Target sequence, the PasA protein from Gammaproteobacteria: MSKHRNPYPSRTNQKLYFARLQLDLISSALASPDDFDSEPRALGAREAAIWHLHAGLGALFQELSKFYKVQPAVRSAKALQEAMALRQQRSPEAEIILGLGEDPFSWVSRLKALIAACYEPVELPEMQFDDESPARIAIPLVMTEQDQPLSTIDLDGLQEIHRELTAIIRYFRAELVEF

Starting binder, a 69-residue minibinder: DLIAEFLATIRRLKRRGFNVRKIAKFMMRNFIKAAKKKGLPLTEEEIEELEEEVEEILNEKDDDLEEED

The predicted pose of the binder on its target:
């Protein structure tokens, strides 16, 4: 039988799970392109997935903060590197993530760009009222410069970031166990 | 082009004191995937050449900087 000491799932694992749920919502919306609201659902879930991937990386650095006894816990590779440098110590994990962030081809750089883009203005969807559906009032209007706005969502790219983040978390954890 | 840009990044990181030998495995994997996604997949020979060029950069002497500190 199990012992209940504090079986908290890691916040890191929870964020990866939340990101996967949002990726599934994107996939579902893309599979129903004729639905009235499929585009706003996909775009909203896309930004949520990006946020959870970003927060998952941040949670990893909180996890690493506890391992390296950095207080208060930090949420980025740069912050961990700076905190440990004050003790003349290095975090190999922070160095890897920071190095990848300098590589324009990496998933880290793509994630940084995706997060930054979430703060930029986008064209708001245009909306037409349809009085045949009294249960809801659609406010956003879909405005597209292209015939295929759903085709601009790079779901495969987000899934790759999720896989890479998952893999590097597992890699770092395996390295920590061998201490 | 893409390969030259990648190799310049490897050199820049090495110059800045990153542990590039540890990072290069991840960087090469990401680059190969990125090139494929852009419609420019590397052949096996190009990958082998890239690996050799990266190893040459990693083995370049840090004393090529030849400055104090």
């Amino acid at each position: 039988m199990s012992k209940h000491r504090n079986p908290y799932p890691s916040r890191t694992n929870q964020k990866l799970y939340f990101a996967r749920l949002q990726l599934d919502l994107i996939s579902s919306a893309l599979a129903s392109p004729d639905d009235f609201d499929s585009e706003p659902r996909a775009l909203g879930a896309r930004e949520a997935a990006i946020w959870h991937l970003h927060a998952g990386l941040g949670a990893l650095f909180q996890e690493l903060s506890k391992f390296y006894k950095v207080q208060p816990a930090v949420r980025s590779a740069k912050a961990l590197q700076e905190a440990m440098a004050l003790r003349q110590q290095r975090s190999p994990e922070a160095e890897i993530i920071l190095g990848l962030g300098e590589d324009p081809f990496s998933w880290v750089s793509r994630l940084k760009a995706l997060i930054a883009a979430c703060y930029e203005p986008v064209e708001l969807p245009e909306m037409q009222f349809d009085d045949e559906s009294p249960a809801r009032i659609a406010i956003p209007l879909v405005m597209t410069e292209q015939d295929q706005p759903l085709s601009t969502i790079d779901l495969d790219g987000l899934q790759e970031i999720h896989r890479e983040l998952t893999a590097i978390i597992r890699y770092f954890r395996a390295e920590l166990v061998e201490f | 082009d893409l390969i030259a840009e990648f190799l310049a990044t490897i050199r820049r990181l090495k110059r800045r004191g990153f542990n590039v030998r540890k990072i290069a495995k991840f960087m090469m994997r990401n680059f190969i995937k990125a090139a494929k996604k852009k419609g420019l997949p590397l052949t096996e020979e190009e990958i082998e050449e890239l690996e050799e060029e990266v190893e040459e950069i990693l083995n370049e002497k840090d004393d090529d900087l030849e400055e104090e500190d």

The site on PasA combined a nonpolar helical surface (Ile96, Leu98, Gly99, Leu100, Ile168 and Tyr171), a loop from Asp103 to Ser106, and the acidic residues Glu102, Asp154, Glu160 and Glu164. The binder met it with two helices and their connecting loop. All structures and binding outcomes described here were predicted by computation, and none was measured.

## Step 1: A34I

Binder Ala34, in helix 2, lay against target Phe105. Enlarging it through A34I was expected to weaken the complex. The variant could not be placed reliably on the target, possibly because a branched side chain crowded Phe105. The starting sequence remained the working design.

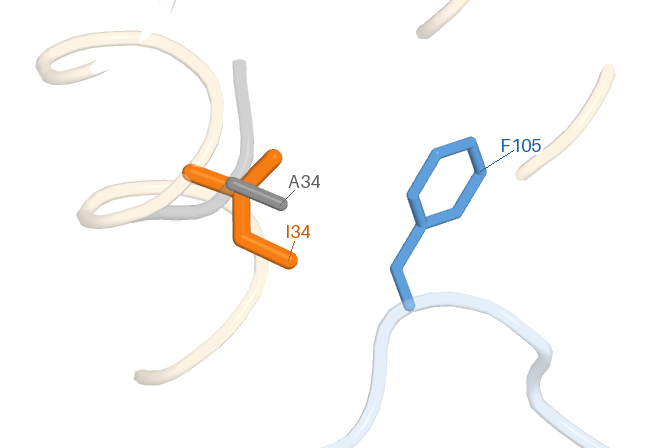
A34I beside target Phe105, with the old side chain in gray, the new one in orange and the target in blue. Throughout, dashed lines are the polar contacts of just the one model drawn; a bond that most other predictions lack is treated as absent in the text.

## Step 2: R16K

Binder Arg16, in helix 1, formed a salt bridge with target Glu102. R16K greatly improved predicted binding and entered the working design. Lysine kept the bridge, while binder Ile23 gained contact with target Leu100 and binder Asn30 gained a hydrogen bond to the backbone of target Trp107. The smaller charged group may have let helix 2 settle more closely.

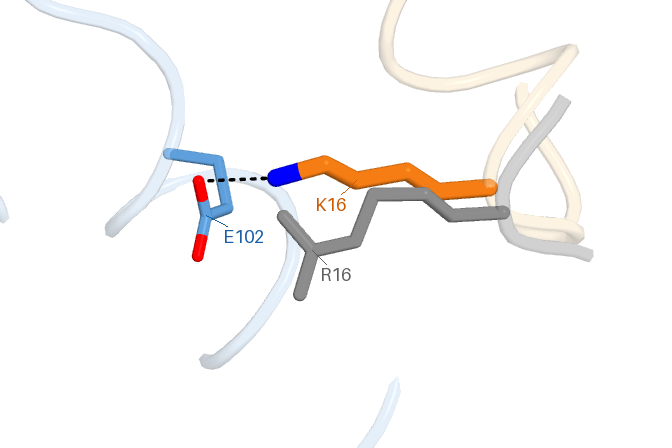
R16K beside target Glu102.

## Step 3: K22L

Binder Lys22, in helix 2, only grazed target Glu175. Under K22L, the modelled affinity moved upward, and the edit was kept. Leucine rested on target Pro92 and Ile96, probably extending the hydrophobic interface where the charge had contributed little.

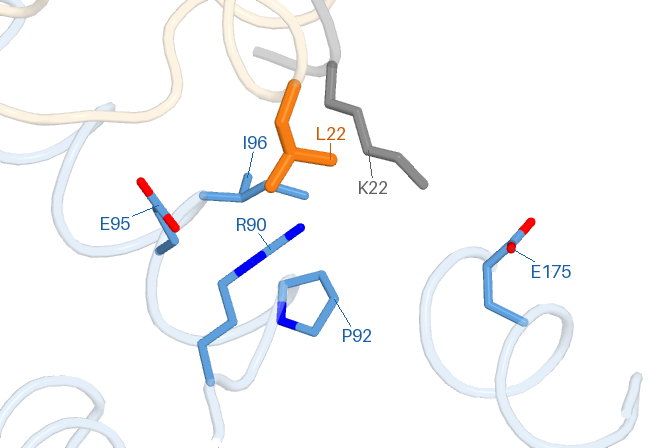
K22L with target Pro92, Ile96 and Glu175.

## Step 4: I23H

Binder Ile23, in helix 2, sat against target Glu95 and Ile96. The I23H variant's computed affinity was far lower than that of the working design, and the edit was dropped. No dependable binding arrangement emerged. A polar, flat imidazole was probably a poor substitute for an aliphatic group beside target Ile96.

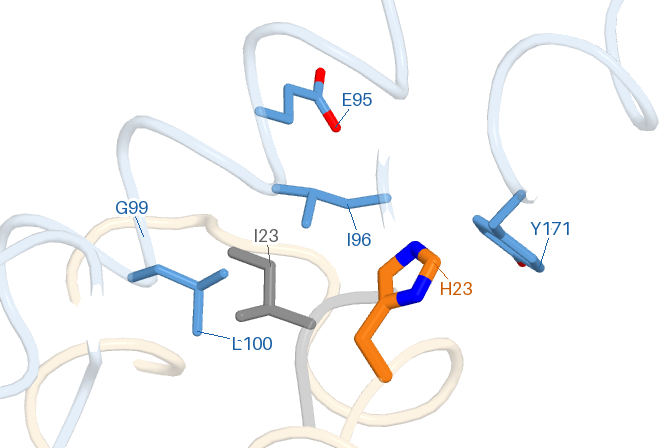
I23H with target Glu95, Ile96 and Leu100.

## Step 5: F6Q + M27K

Binder Phe6, in helix 1, touched target Phe105, and binder Met27, in helix 2, touched target Asp103. With F6Q + M27K, predicted binding suffered badly, and neither edit was kept. The binder's placement became uncertain. Both edits put polar groups where nonpolar ones had met the target loop, a plausible cause, but their effects could not be separated.

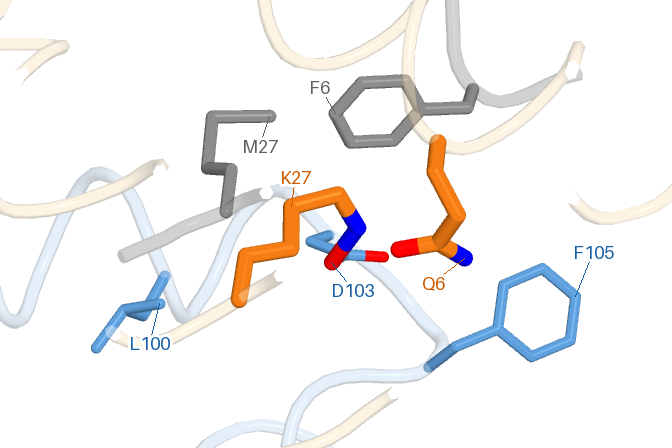
F6Q + M27K with target Leu100, Asp103 and Phe105.

## Step 6: L22E

Binder Leu22 covered target Pro92 and Ile96. When L22E was put into the binder, predicted affinity fell sharply, so leucine stayed. Glutamate still touched Ile96 and made a hydrogen bond to target Tyr171, but it lost Pro92. The new bond apparently did not repay the cost of placing a charge on a nonpolar patch of an otherwise acidic site.

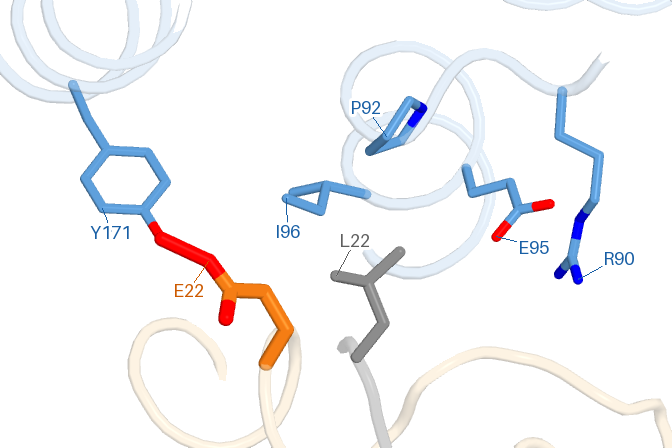
L22E with target Pro92, Ile96 and Tyr171.

## Step 7: T9K

Binder Thr9, in helix 1, rested against target Asp103. T9K was expected to weaken the complex greatly and was set aside. The prediction gave no trustworthy docking. Although lysine could in principle pair with aspartate, its length may not have suited a position so close to the target loop.

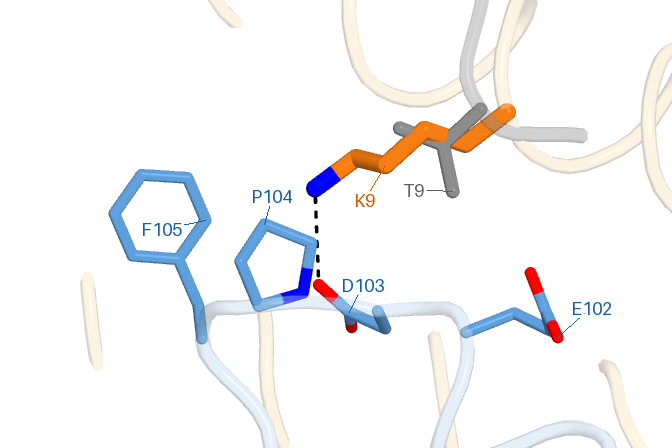
T9K with target Glu102, Asp103, Pro104 and Phe105.

## Step 8: L22N

L22N placed a small, neutral amide where binder Leu22 met target Pro92 and Ile96. The edit weakened modelled binding and was not kept. Asparagine lost Pro92 and made only marginal contact with Ile96, suggesting that it was too short and polar to cover the patch.

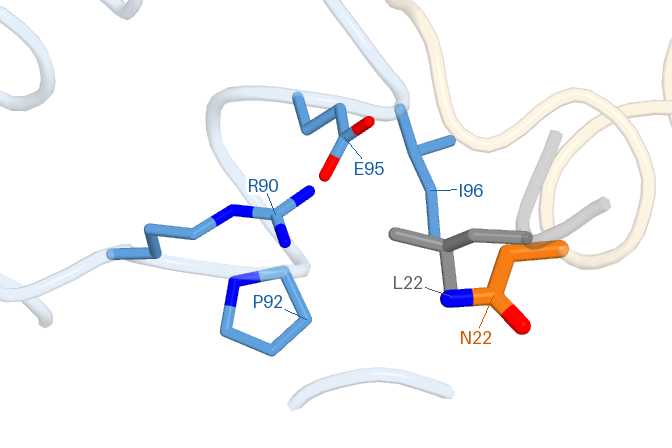
L22N with target Pro92, Glu95 and Ile96.

## Step 9: L22W

L22W exchanged the same binder leucine, over target Pro92 and Ile96, for a large aromatic residue. Under this edit, computed affinity moved steeply downward, and leucine was retained. Tryptophan touched target Pro92 and Glu95 but left Ile96, and binder Phe18 also gained contact with Glu95. Shape seemed to matter alongside hydrophobicity, since only leucine had engaged both Pro92 and Ile96.

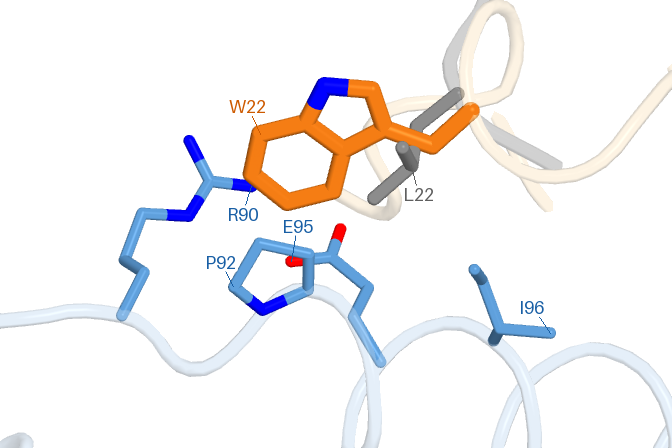
L22W with target Pro92, Glu95 and Ile96.

## Step 10: T9S + F26S

Binder Thr9 touched target Asp103, while binder Phe26, in helix 2, lay among target Ile96, Leu100, Ile168 and Tyr171. The predicted affinity of T9S + F26S was far below that of the working design, and the pair was discarded. No reliable complex was obtained. Removing the ring from its hydrophobic surroundings was a plausible cost, but this step isolated neither edit.

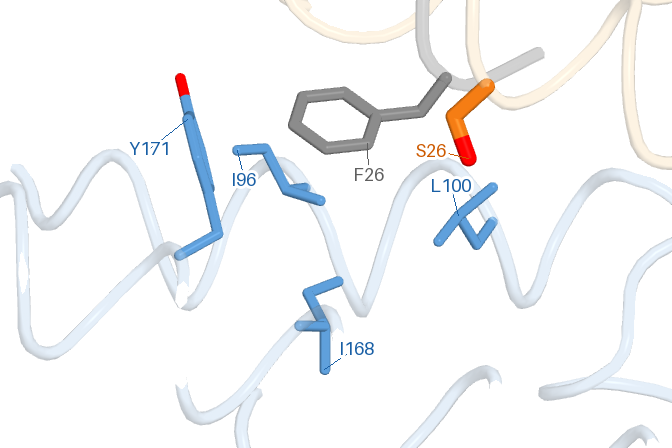
The F26S edit of the pair, with target Ile96, Leu100, Ile168 and Tyr171.

## Step 11: T9V + K33N

Binder Thr9 contacted target Asp103, and binder Lys33, in helix 2, formed salt bridges with target Glu160 and Glu164. With T9V + K33N, predicted binding improved, and both edits joined the working design. Valine touched target Pro104 as well as Asp103. Asparagine gave up the bridges but lay against Glu160 and hydrogen-bonded to it. Replacing threonine's hydroxyl with a methyl may have improved the fit against proline, although either edit could have produced the gain.

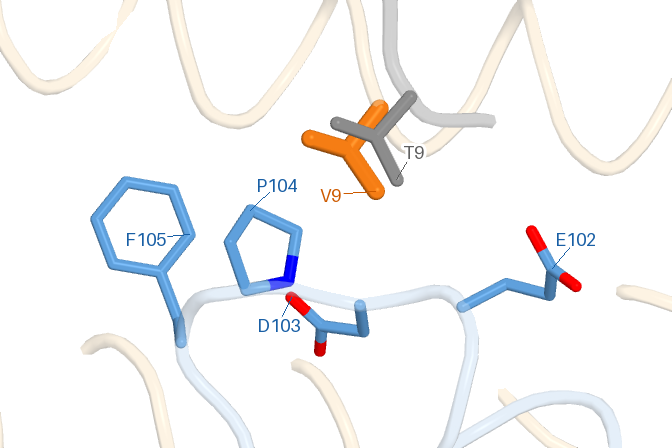
The T9V edit of the pair, with target Asp103 and Pro104.

## Step 12: V9R

Binder Val9 sat on target Asp103 and Pro104. When V9R was introduced, modelled affinity fell a long way, so valine stayed. Arginine formed a salt bridge with Asp103 and touched target Pro104 and Phe105. However, binder Glu5 and Phe6 both lost Phe105, and binder Arg12 lost its hydrogen bond to the backbone of target Glu102. The long side chain appeared to make its contacts at its neighbours' expense, in keeping with the lysine result.

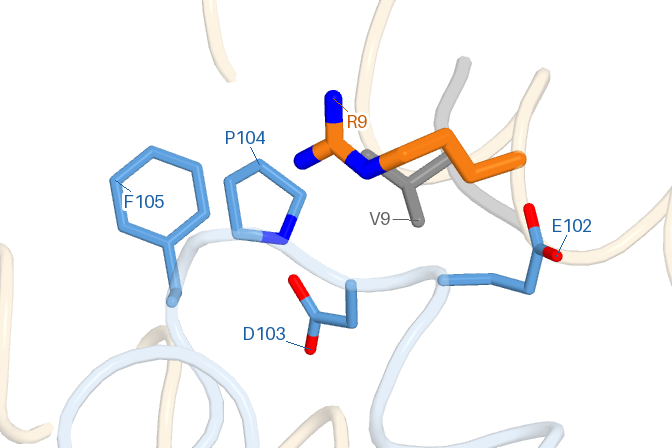
V9R with target Glu102, Asp103, Pro104 and Phe105.

## Step 13: F26S

F26S, now made alone, replaced the binder ring that contacted target Ile96, Leu100, Ile168 and Tyr171. It was expected to weaken the complex and was not adopted. Serine merely brushed target Leu100, Trp107 and Glu164. Binder Ile23 gained target Gly99, but binder Glu5 lost target Phe105, binder Leu22 lost target Pro92, and the backbone of binder Asn19 lost its hydrogen bond to target Glu95. The ring therefore seemed to help seat the whole binder. The penalty was milder than in step 10, though against a different working design.

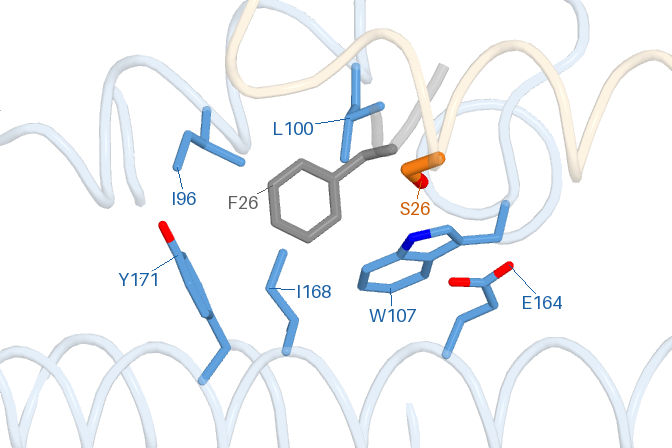
F26S with target Ile96, Leu100, Trp107, Glu164, Ile168 and Tyr171.

## Step 14: E5D + F6L

Binder Glu5 and Phe6, in helix 1, both leaned on target Phe105. E5D + F6L severely weakened predicted binding, and the pair was dropped. The bound geometry was left unresolved. The edits preserved charge and hydrophobicity but shrank both side chains, so either may have left Phe105 poorly covered.

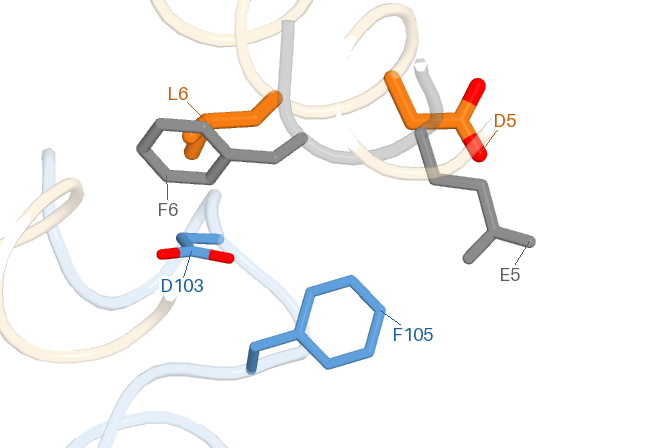
E5D + F6L with target Asp103 and Phe105.

## Step 15: R12H

Binder Arg12, in helix 1, hydrogen-bonded to the backbone of target Glu102. Under R12H, computed affinity moved far downward, and arginine was retained. Histidine still made a hydrogen bond to Glu102, and binder Lys16 and Ala34 gained packing against target Glu102 and Phe105, respectively. Binder Asn30, however, lost its bond to the backbone of target Trp107. The shorter residue may have shifted the binder, but the contacts did not readily explain so large a loss.

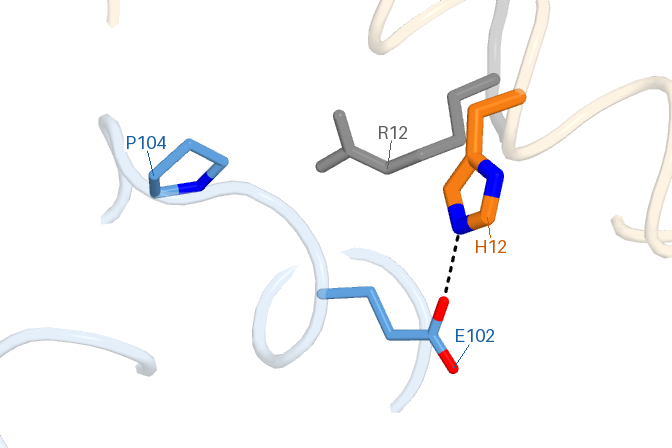
R12H with target Glu102 and Pro104.

## Step 16: F6V

Binder Phe6 met the ring of target Phe105. The F6V variant's predicted affinity was much lower than that of the working design, and the edit was discarded. Its position on the target could not be assigned with confidence. This single edit suggested that position 6 needed the reach or aromatic surface of phenylalanine, consistent with the paired edits that put glutamine or leucine there.

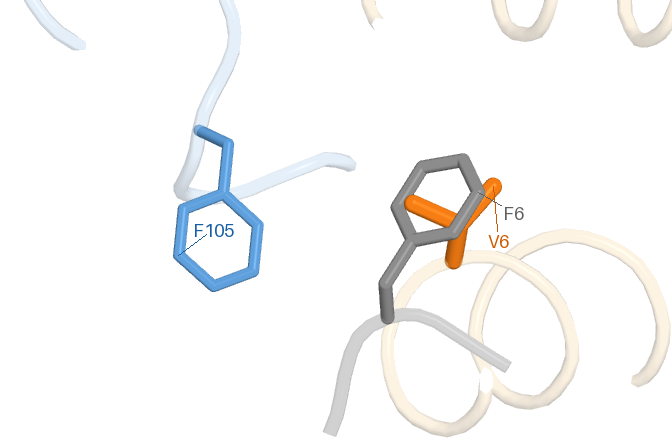
F6V beside target Phe105.

## Step 17: R29I

Binder Arg29, in helix 2, formed a salt bridge with target Glu164. With R29I, modelled binding suffered heavily, so arginine stayed. No well-defined complex was predicted. Isoleucine could not form the bridge and probably left the carboxylate facing a nonpolar group.

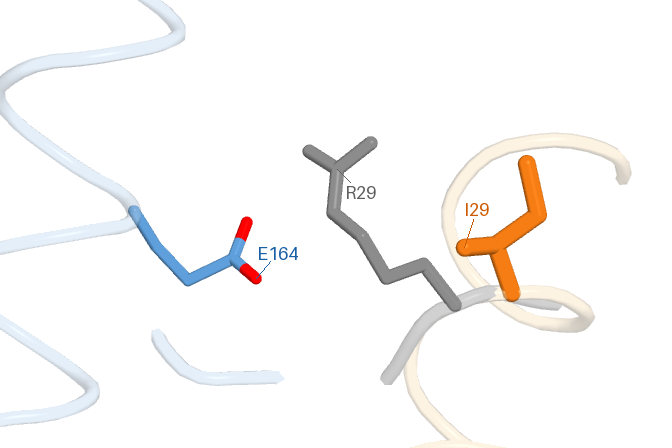
R29I beside target Glu164, with the variant laid onto the earlier design's pose.

## The final design and the target's preferences

The best design was that of step 11, carrying T9V + R16K + K22L + K33N. It was predicted to bind far better than the starting binder, and its interface was modelled with confidence.

Final sequence: DLIAEFLAVIRRLKRKGFNVRLIAKFMMRNFINAAKKKGLPLTEEEIEELEEEVEEILNEKDDDLEEED

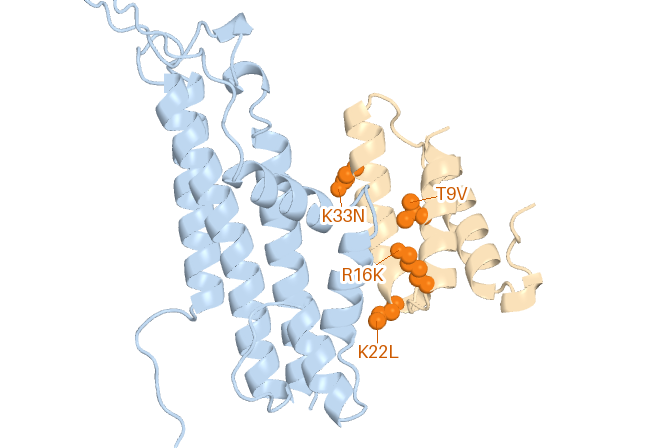
The whole final complex, with the target in pale blue, the binder in pale orange and the side chains that differ from the start as orange spheres.

On the target's helical surface, the predictions favored well-fitted nonpolar side chains: binder Leu22 over Pro92 and Ile96, binder Ile23 against Ile96 and Leu100, and binder Phe26 reaching Ile168 and Tyr171. At the target loop, they favored binder Phe6 against Phe105 and a compact residue at binder position 9, where valine was preferred in combination with Asn33.

Around these contacts, the predictions favored binder Lys16 and Arg29 paired with target Glu102 and Glu164, and hydrogen bonds from binder Arg12 and Asn30 to the target backbone. They disfavored long cations at binder position 9 despite the nearby aspartate, polar or oversized residues at 22, smaller residues at 6 or 26, histidine at 12 or 23, and isoleucine at 29 or 34.